Biochemist: The site centres on a helix-borne methionine, a greasy side chain among charged neighbours. What protein is this, and what faces it?

Structural biologist: It is a bacterial DUF5659 domain-containing protein, possibly just one domain of it, and the binder is a nanobody. Every structure and outcome here comes from a computational model, and none has been verified by measurement.

Biochemist: Here are the sequences, numbered sequentially rather than by an antibody scheme.

Target: MERAKEFTTSDLYLTSAISILLKIKPDFIVKNNRTLFVFQVSNDLYQAMSDFNSGVAINAYDFSQMIKRMRSEMITRRDMKNNNGRH

Starting nanobody: QVQLVESGGGLVQVGGSLRLSCVVSGSISGSSFLGWYRQAPGKRREMVADIFSSGFALYAGSVKGRFTISRDNAKKTSYLQMNNVKPEDTGVYYCRLFDDSVYWGQGTQVTVSS

Backbone model:
Amino acid sequence: MERAKEFTTSDLYLTSAISILLKIKPDFIVKNNRTLFVFQVSNDLYQAMSDFNSGVAINAYDFSQMIKRMRSEMITRRDMKNNNGRH
Amino acid sequence: QVQLVESGGGLVQVGGSLRLSCVVSGSISGSSFLGWYRQAPGKRREMVADIFSSGFALYAGSVKGRFTISRDNAKKTSYLQMNNVKPEDTGVYYCRLFDDSVYWGQGTQVTVSS
Repeated sequence: MERAKEFTTSDLYLTSAISILLKIKPDFIVKNNRTLFVFQVSNDLYQAMSDFNSGVAINAYDFSQMIKRMRSEMITRRDMKNNNGRH
Repeated sequence: QVQLVESGGGLVQVGGSLRLSCVVSGSISGSSFLGWYRQAPGKRREMVADIFSSGFALYAGSVKGRFTISRDNAKKTSYLQMNNVKPEDTGVYYCRLFDDSVYWGQGTQVTVSS
């Protein structure tokens, strides 16, 4: 069984590229009052990150829309965490 | 002035199939995307699927492999094909359009019975 490791990042553009390349949605967590993106570690994840850093071609419309989607969800989760932290 | 009208909801047996439709009326930009969300009693409304005008689709993990979203850009319609439905799929299904703002339909009830 492969170990259950996670990759965590605050990089919106990297996250959006991974989501397009692998067709997956990250988990979102709040840590130190910041929203972070979480992916399960895999060879496919490392390949996607390498491809993005090497300038792989991505449909520009899909990339822009994925960024919009991730930003909207990131802001919503951060707002909810701040409100919940008042207990 | 955008309106979303869902259809296709109803009663379906566990393991069965159901197809939802959402027709968009009014003017929308080319940067819009359509989606389906659902809400069970006592739970938050959750994302089920999104589809960009390019046809790129993204799914919640709980439905991936069982549900398929598609769209017909000429008809301004999105479809959610629900296969192998489970009791936890019960809820109100909302069509969602994101086009600089968020627009919601009125919702259509899906009830999965054994």

How do they meet?

Structural biologist: Mostly through the binder's CDR2, which covers the target's Met66, helical neighbours including Tyr61, Asp62, Gln65 and Arg69, and a loop from Lys23 to Lys25. CDR1 also reaches Tyr61 and Gln65. This design is our reference until a candidate beats it.

Biochemist: Does the swap L58D, in CDR2, weaken the interaction?

Structural biologist: Yes, it is predicted to. The binder's Leu58 rests against the target's Lys23, Ile24, Lys25, Met66 and Arg69. Aspartate gives no reliable pose. Despite the positive charges nearby, this spot probably needs nonpolar bulk, which the long stems of lysine and arginine can also pack against.

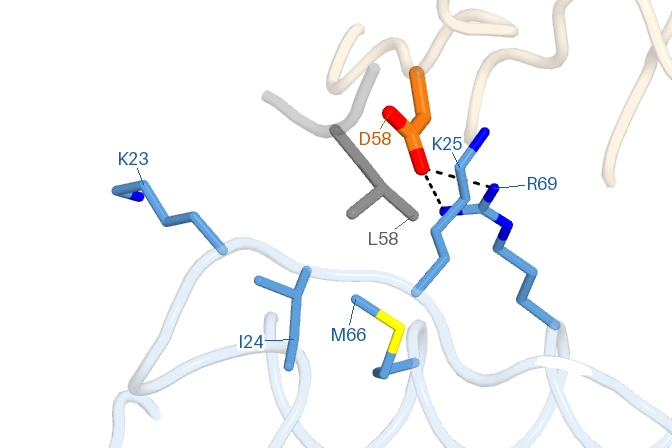
L58D beside target Lys23, Ile24, Lys25, Met66 and Arg69, with the old side chain gray, the new one orange and the target's residues blue. In every panel, a dashed line is a polar contact in that particular model; the description keeps to bonds found in a majority of the models.

Biochemist: Does D50Y hurt binding?

Structural biologist: Yes, in the prediction it does. The binder's Asp50, in CDR2, forms a salt bridge with the target's Arg69. Tyrosine gives up the charge and adds a large ring, and the complex becomes uncertain.

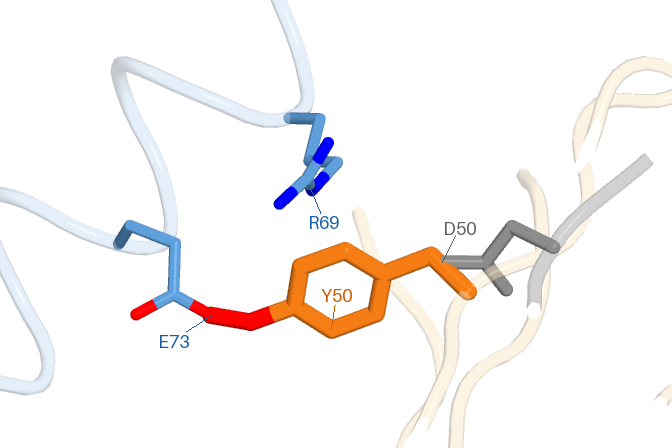
D50Y with target Arg69 and Glu73.

Biochemist: Are F52K and S54K together expected to enhance or reduce affinity?

Structural biologist: They are expected to reduce it. In CDR2, Phe52 lies on the target's Asp62, Gln65 and Met66, while Ser54 touches Tyr61 and hydrogen-bonds to Asp62. Lysines might seem suited to that aspartate, but no convincing pose emerges. Losing either the ring or the short hydrogen bond could be responsible.

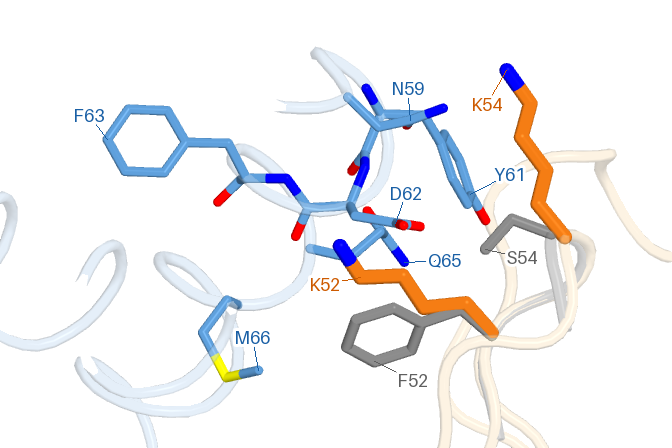
F52K and S54K laid onto the reference pose, near target Tyr61, Asp62, Gln65 and Met66.

Biochemist: Does the D50Q candidate retain, exceed or fall short of the reference's binding?

Structural biologist: It is predicted to fall short, with no dependable placement. Glutamine is polar and much smaller than tyrosine, yet also neutral. Both results suggest that the target's Arg69 needs a negative partner here.

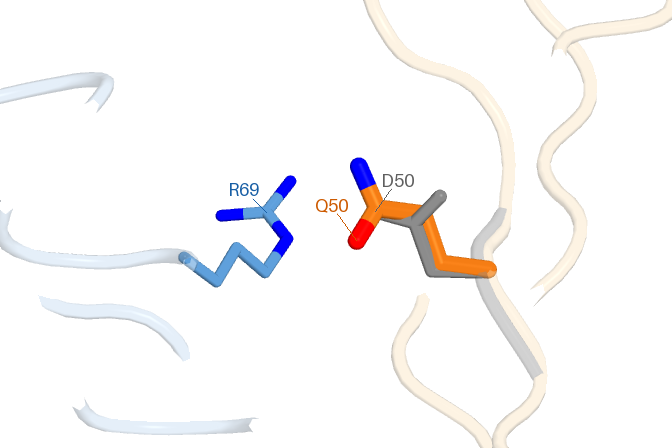
D50Q laid onto the reference pose, with target Arg69.

Biochemist: Do F33M in CDR1 and F98L in CDR3 weaken the interaction?

Structural biologist: No, the modelled interaction is essentially unaffected. Met33 keeps the contact Phe33 makes with the target's Gln65 and adds Arg69. Leu98 packs against the target's Lys68, which Phe98 only grazes. Neither ring seems essential, but the added contact brings no clear gain, so the reference stays.

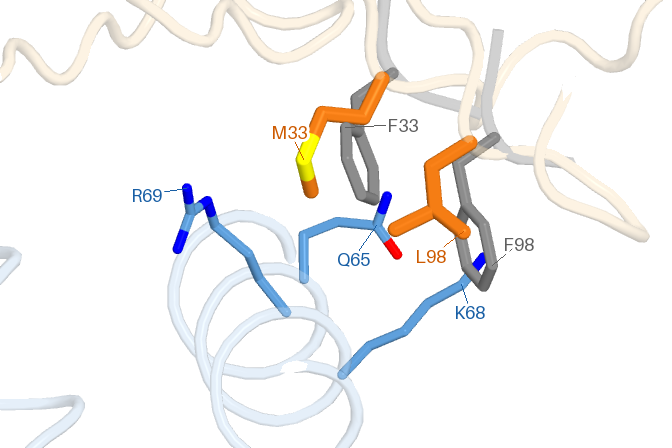
F33M and F98L with target Gln65, Lys68 and Arg69.

Biochemist: Do S53L and F56N, both in CDR2, hurt binding?

Structural biologist: Yes, predicted binding suffers, and the pose is unresolved. Ser53 hydrogen-bonds to the target's Tyr61, and Phe56 spreads over Ile20, Lys23, Asp62 and Met66. I suspect a small, polar asparagine covers that patch poorly, but the swaps are not separated.

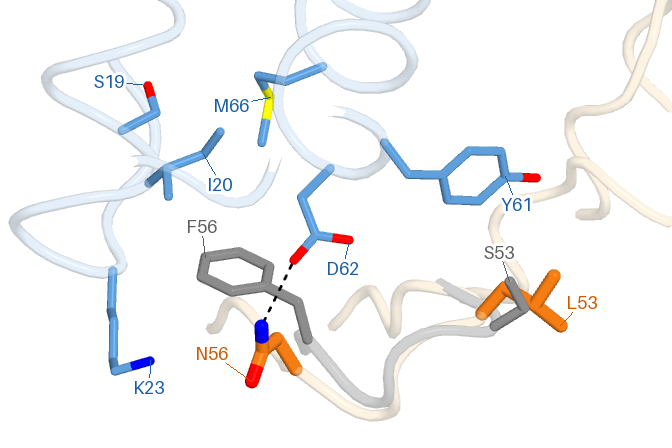
F56N and S53L near target Ile20, Lys23, Tyr61, Asp62 and Met66.

Biochemist: Should F52W with L58R raise or lower affinity?

Structural biologist: The expectation is lower. Both original binder residues touch the target's Met66, and the candidate finds no trustworthy pose. Tryptophan may be too large, or arginine may be repelled by the target's Lys23, Lys25 and Arg69.

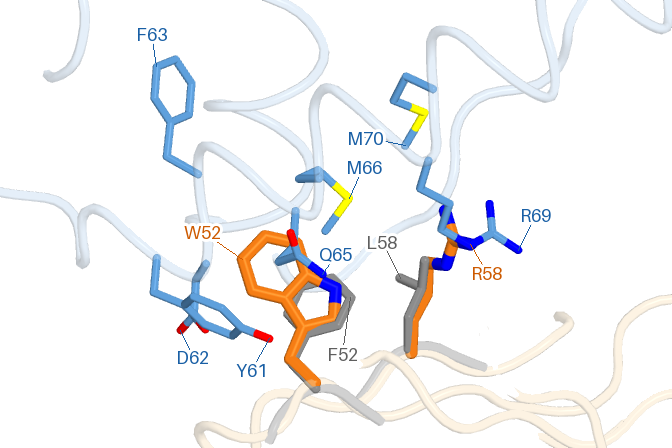
L58R and F52W laid onto the reference pose, near target Asp62, Gln65, Met66 and Arg69.

Biochemist: Does F33Y with S54G match, exceed or fall short of the reference?

Structural biologist: Its computed binding falls short, without a firm pose. Tyrosine adds a hydroxyl where Phe33 meets the target's Gln65. Glycine removes the side chain that hydrogen-bonds to the target's Asp62 and makes the loop more flexible. That seems the likelier cost, though either swap could contribute.

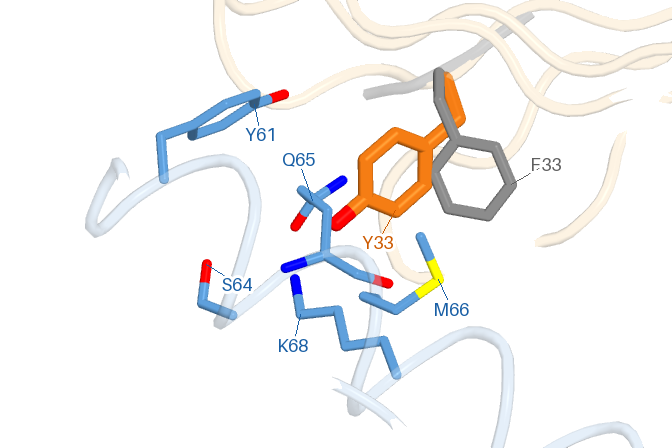
F33Y laid onto the reference pose, near target Tyr61, Gln65 and Lys68.

Biochemist: Do S31A and F52Y weaken the interaction?

Structural biologist: Yes, the model predicts weakening and cannot place the binder with confidence. Ser31, in CDR1, bonds to the target's Gln65 through its backbone, which alanine could also do. Suspicion therefore leans toward the extra hydroxyl on the ring that covers the target's Met66.

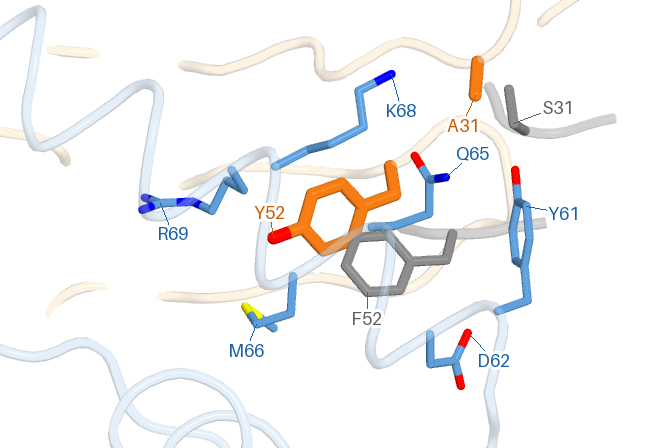
F52Y and S31A near target Tyr61, Asp62, Gln65 and Met66.

Biochemist: Does L58Y hurt binding?

Structural biologist: No, it is predicted to help. Tyr58 keeps leucine's contacts with the target's Lys23, Ile24, Lys25 and Met66, and touches Met70 instead of Arg69. The binder's Tyr59 gains a backbone-to-backbone hydrogen bond with Lys25, and its framework Lys64 meets Lys23, although Phe56 slips off Met66. The broader ring probably seats CDR2 better along the target's loop. L58Y joins the reference.

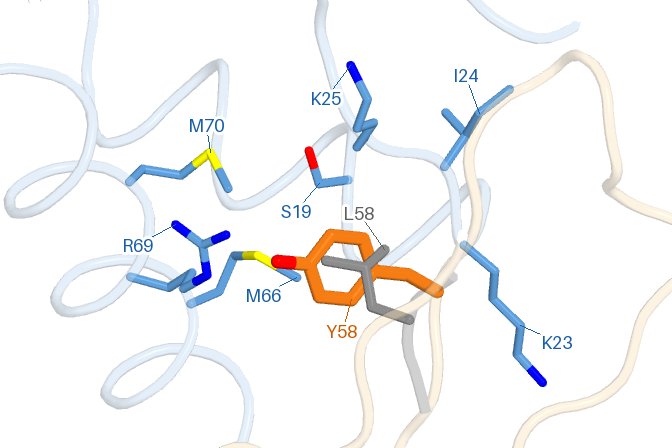
L58Y with target Lys23, Ile24, Lys25, Met66, Arg69 and Met70.

Biochemist: On that reference, are F52Y and F56M expected to enhance or reduce affinity?

Structural biologist: To reduce it greatly, by prediction, leaving no credible pose. Phe52 covers the target's Asp62, Gln65 and Met66, and Phe56 covers Ile20, Lys23 and Asp62. Methionine is hydrophobic but lacks a flat face. Tyr52 again appears in a weaker candidate, though again with a partner.

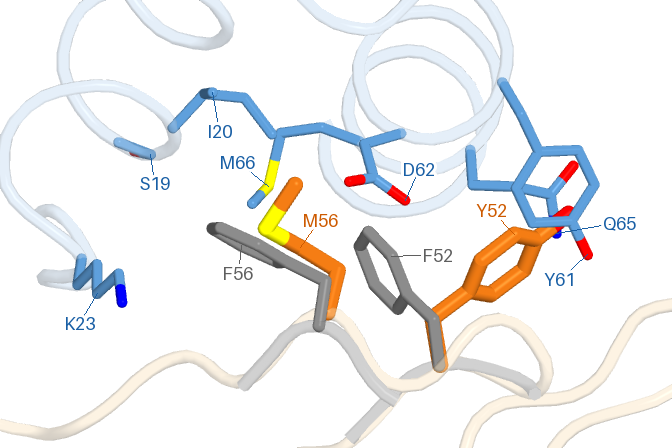
F52Y and F56M laid onto the reference pose, near target Ile20, Lys23, Asp62, Gln65 and Met66.

Biochemist: Does F52D with S53G retain, exceed or fall short of the reference's binding?

Structural biologist: It falls far short in the model, and its placement is unreliable. Aspartate would replace the Phe52 ring with a negative charge beside the target's Asp62, while glycine would forfeit the Ser53 side chain's bond to Tyr61. Both could cost something.

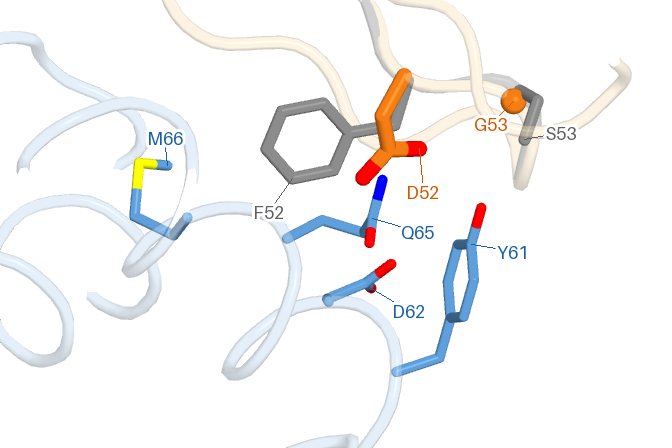
F52D and S53G laid onto the reference pose, with target Tyr61, Asp62, Gln65 and Met66.

Biochemist: Do Y58D and Y59R weaken the interaction?

Structural biologist: Yes, the predicted weakening is large, with no settled pose. Aspartate strips away the Tyr58 ring's packing on the target's loop and methionines. The binder's Tyr59 bonds to Lys23 and Lys25 through its backbone, which arginine could preserve in principle, though it brings a positive charge toward those lysines.

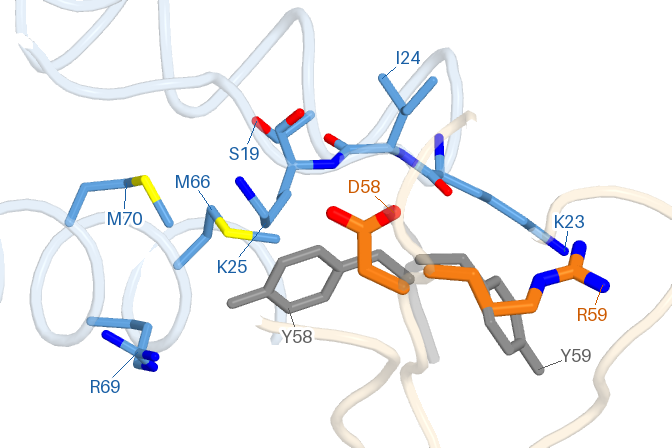
Y58D and Y59R laid onto the reference pose, near target Lys23, Ile24, Lys25, Met66 and Met70.

Biochemist: Do S31T and S53F hurt binding?

Structural biologist: No, together they improve predicted binding. In the current reference, Ser31 only skims the target's Tyr61, Gln65 and Lys68. Thr31 restores the backbone hydrogen bond to Gln65, and the binder's Gly30 regains its own to Tyr61. Phe53 gives up serine's bond to Tyr61 and hardly touches it. The gain may come from better seating of CDR1, but I cannot assign it to one swap. Both carry forward.

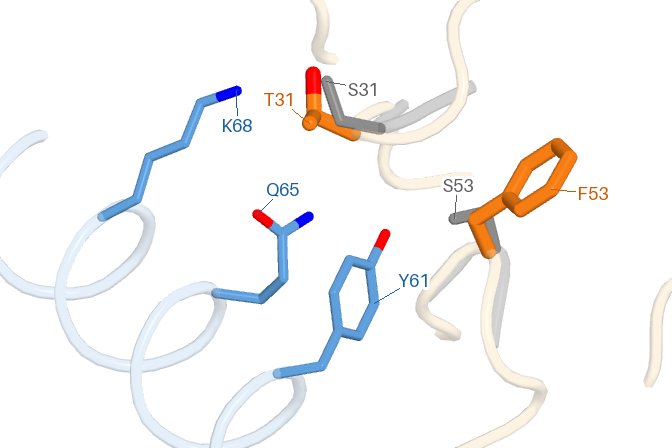
S31T and S53F with target Tyr61, Gln65 and Lys68.

Biochemist: Is Y58S expected to enhance or reduce affinity?

Structural biologist: It is expected to reduce it sharply, and the pose becomes doubtful. Serine keeps a hydroxyl but cannot span the target's loop, Met66 and Met70. With tyrosine ahead of leucine, and both aspartate and serine faring poorly, this position appears to reward a large packing surface.

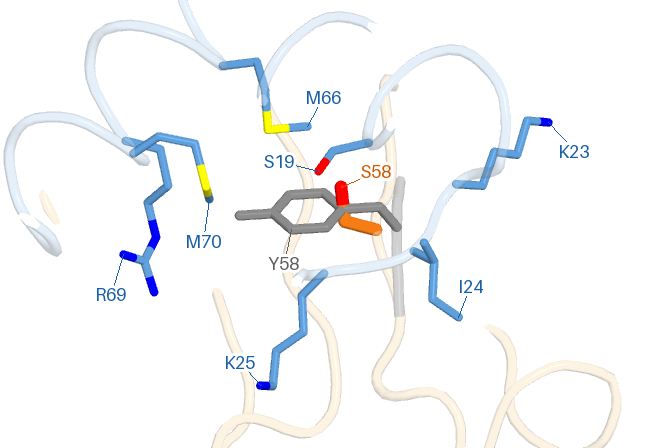
Y58S laid onto the reference pose, near target Lys23, Ile24, Lys25, Met66 and Met70.

Biochemist: Does F33W with F52L match, exceed or fall short of the reference?

Structural biologist: It is predicted to fall far short, although it still has a pose. Phe33 now contacts the target's Gln65, Lys68 and Arg69, and Trp33 loses Lys68. Leu52 keeps Asp62 and Gln65 but misses Met66, which the binder's Phe56 picks up. Leucine may be too short, though tryptophan could share the blame.

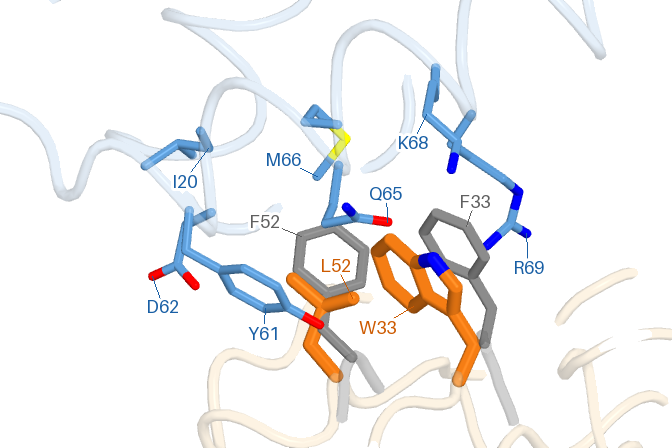
F52L and F33W near target Asp62, Gln65, Met66, Lys68 and Arg69.

Biochemist: Does F52H weaken the interaction?

Structural biologist: Yes, severely in the prediction, with no convincing pose. This swap isolates position 52. Histidine is still a flat ring, but smaller and more polar, so the patch formed by the target's Asp62, Gln65 and Met66 seems to need phenylalanine's size and nonpolar face.

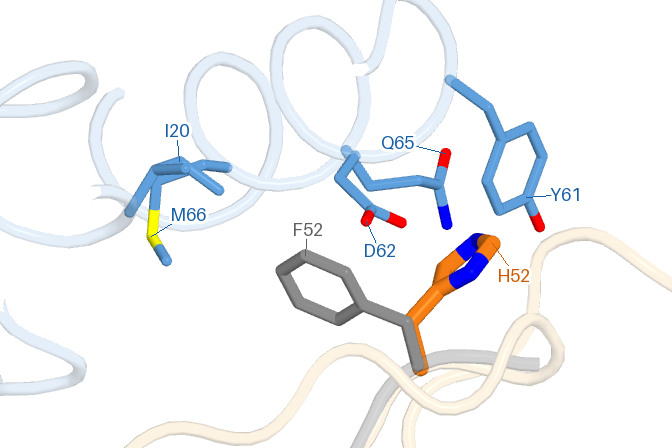
F52H laid onto the reference pose, near target Asp62, Gln65 and Met66.

Biochemist: Do F33D and F98D hurt binding?

Structural biologist: No, they are predicted to help greatly. Phe33 lies against the target's Gln65, Lys68 and Arg69, and Phe98 against Lys68 and Ser72. In their place, Asp33 hydrogen-bonds to Gln65 and Asp98 just brushes Arg69. Those sparse contacts hardly explain so large a gain. Negative charge probably complements the target's Lys68 and Arg69, though neither aspartate makes a salt bridge and neither is examined alone. Both enter the reference.

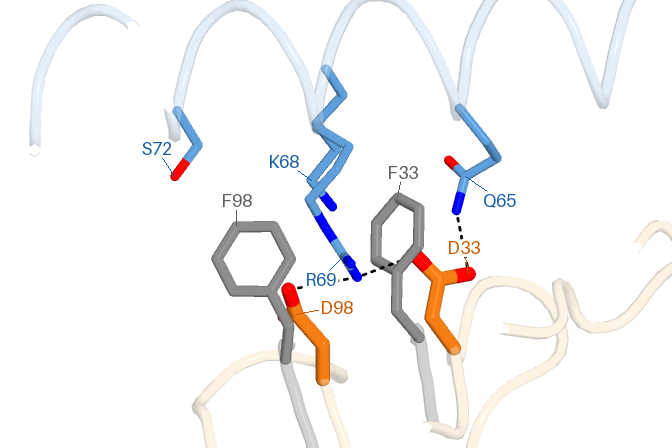
F33D and F98D with target Gln65, Lys68, Arg69 and Ser72.

Biochemist: Should F52L with F53S raise or lower affinity?

Structural biologist: The expected affinity is much lower. Ser53 recovers its hydrogen bond to the target's Tyr61, but Leu52 keeps only Asp62, losing Gln65 and Met66. The binder's Gly30 also loses its bond to Tyr61, and Thr31 and Asp33 lose theirs to Gln65. Phe52 may help hold CDR1 in place, though undoing Phe53 could matter too.

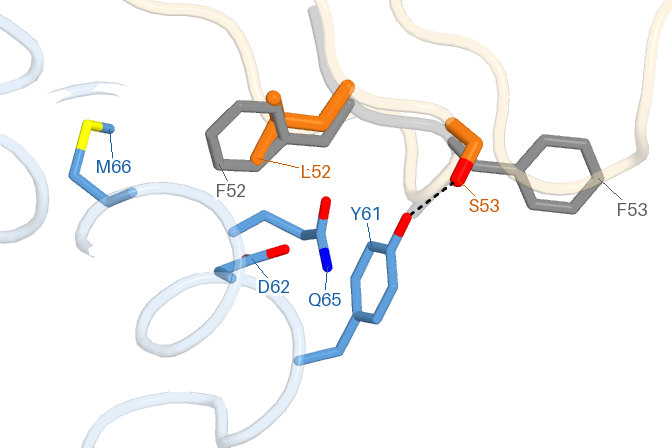
F52L and F53S with target Tyr61, Asp62, Gln65 and Met66.

Biochemist: Which design comes out best overall?

Structural biologist: The one carrying S31T, F33D, S53F, L58Y and F98D. It has a confidently modelled interface and is predicted to bind far better than the starting nanobody.

Its sequence is: QVQLVESGGGLVQVGGSLRLSCVVSGSISGTSDLGWYRQAPGKRREMVADIFFSGFAYYAGSVKGRFTISRDNAKKTSYLQMNNVKPEDTGVYYCRLDDDSVYWGQGTQVTVSS

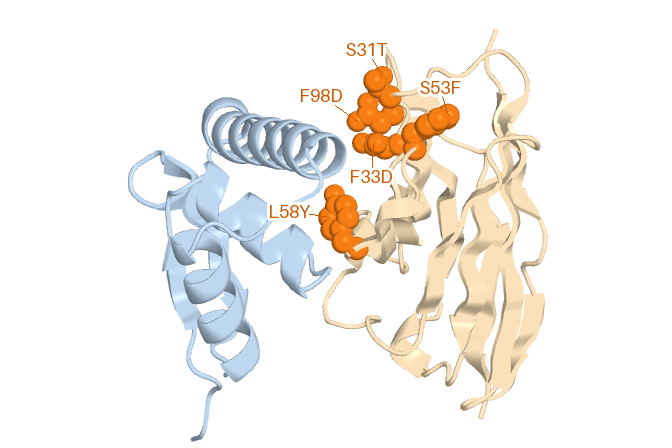
The whole final complex, with the target pale blue, the binder pale orange and the side chains that differ from the start as orange spheres.

Biochemist: So what does this target want from a binder?

Structural biologist: The predictions favor an aromatic CDR2 with polar anchors around it. Phe52 covers the target's Met66, Phe56 lies over Ile20 and Lys23, and Tyr58 spans Met66 and the lysine-bearing loop, where Tyr59 pairs backbone to backbone. Asp50 supplies the negative partner for the target's Arg69, and a small Ser54 bonds to Asp62. The cases for Phe56 and Ser54 rest only on paired swaps.

In CDR1, they favor backbone hydrogen bonds from Gly30 to the target's Tyr61 and from Thr31 to Gln65, with Thr31 arriving alongside Phe53, which itself makes little contact. Aspartates at 33 and 98, taken together, suit the target's positive flank better than phenylalanines, perhaps partly by offsetting the binder's Arg96, which sits close to the like-charged Arg69.

They argue against neutralizing Asp50, putting a small polar or charged residue at 58, or replacing Phe52, even with another ring. Charge matching seems to pay beside the target's Lys68 and Arg69, but not at the expense of the nonpolar cover over Met66.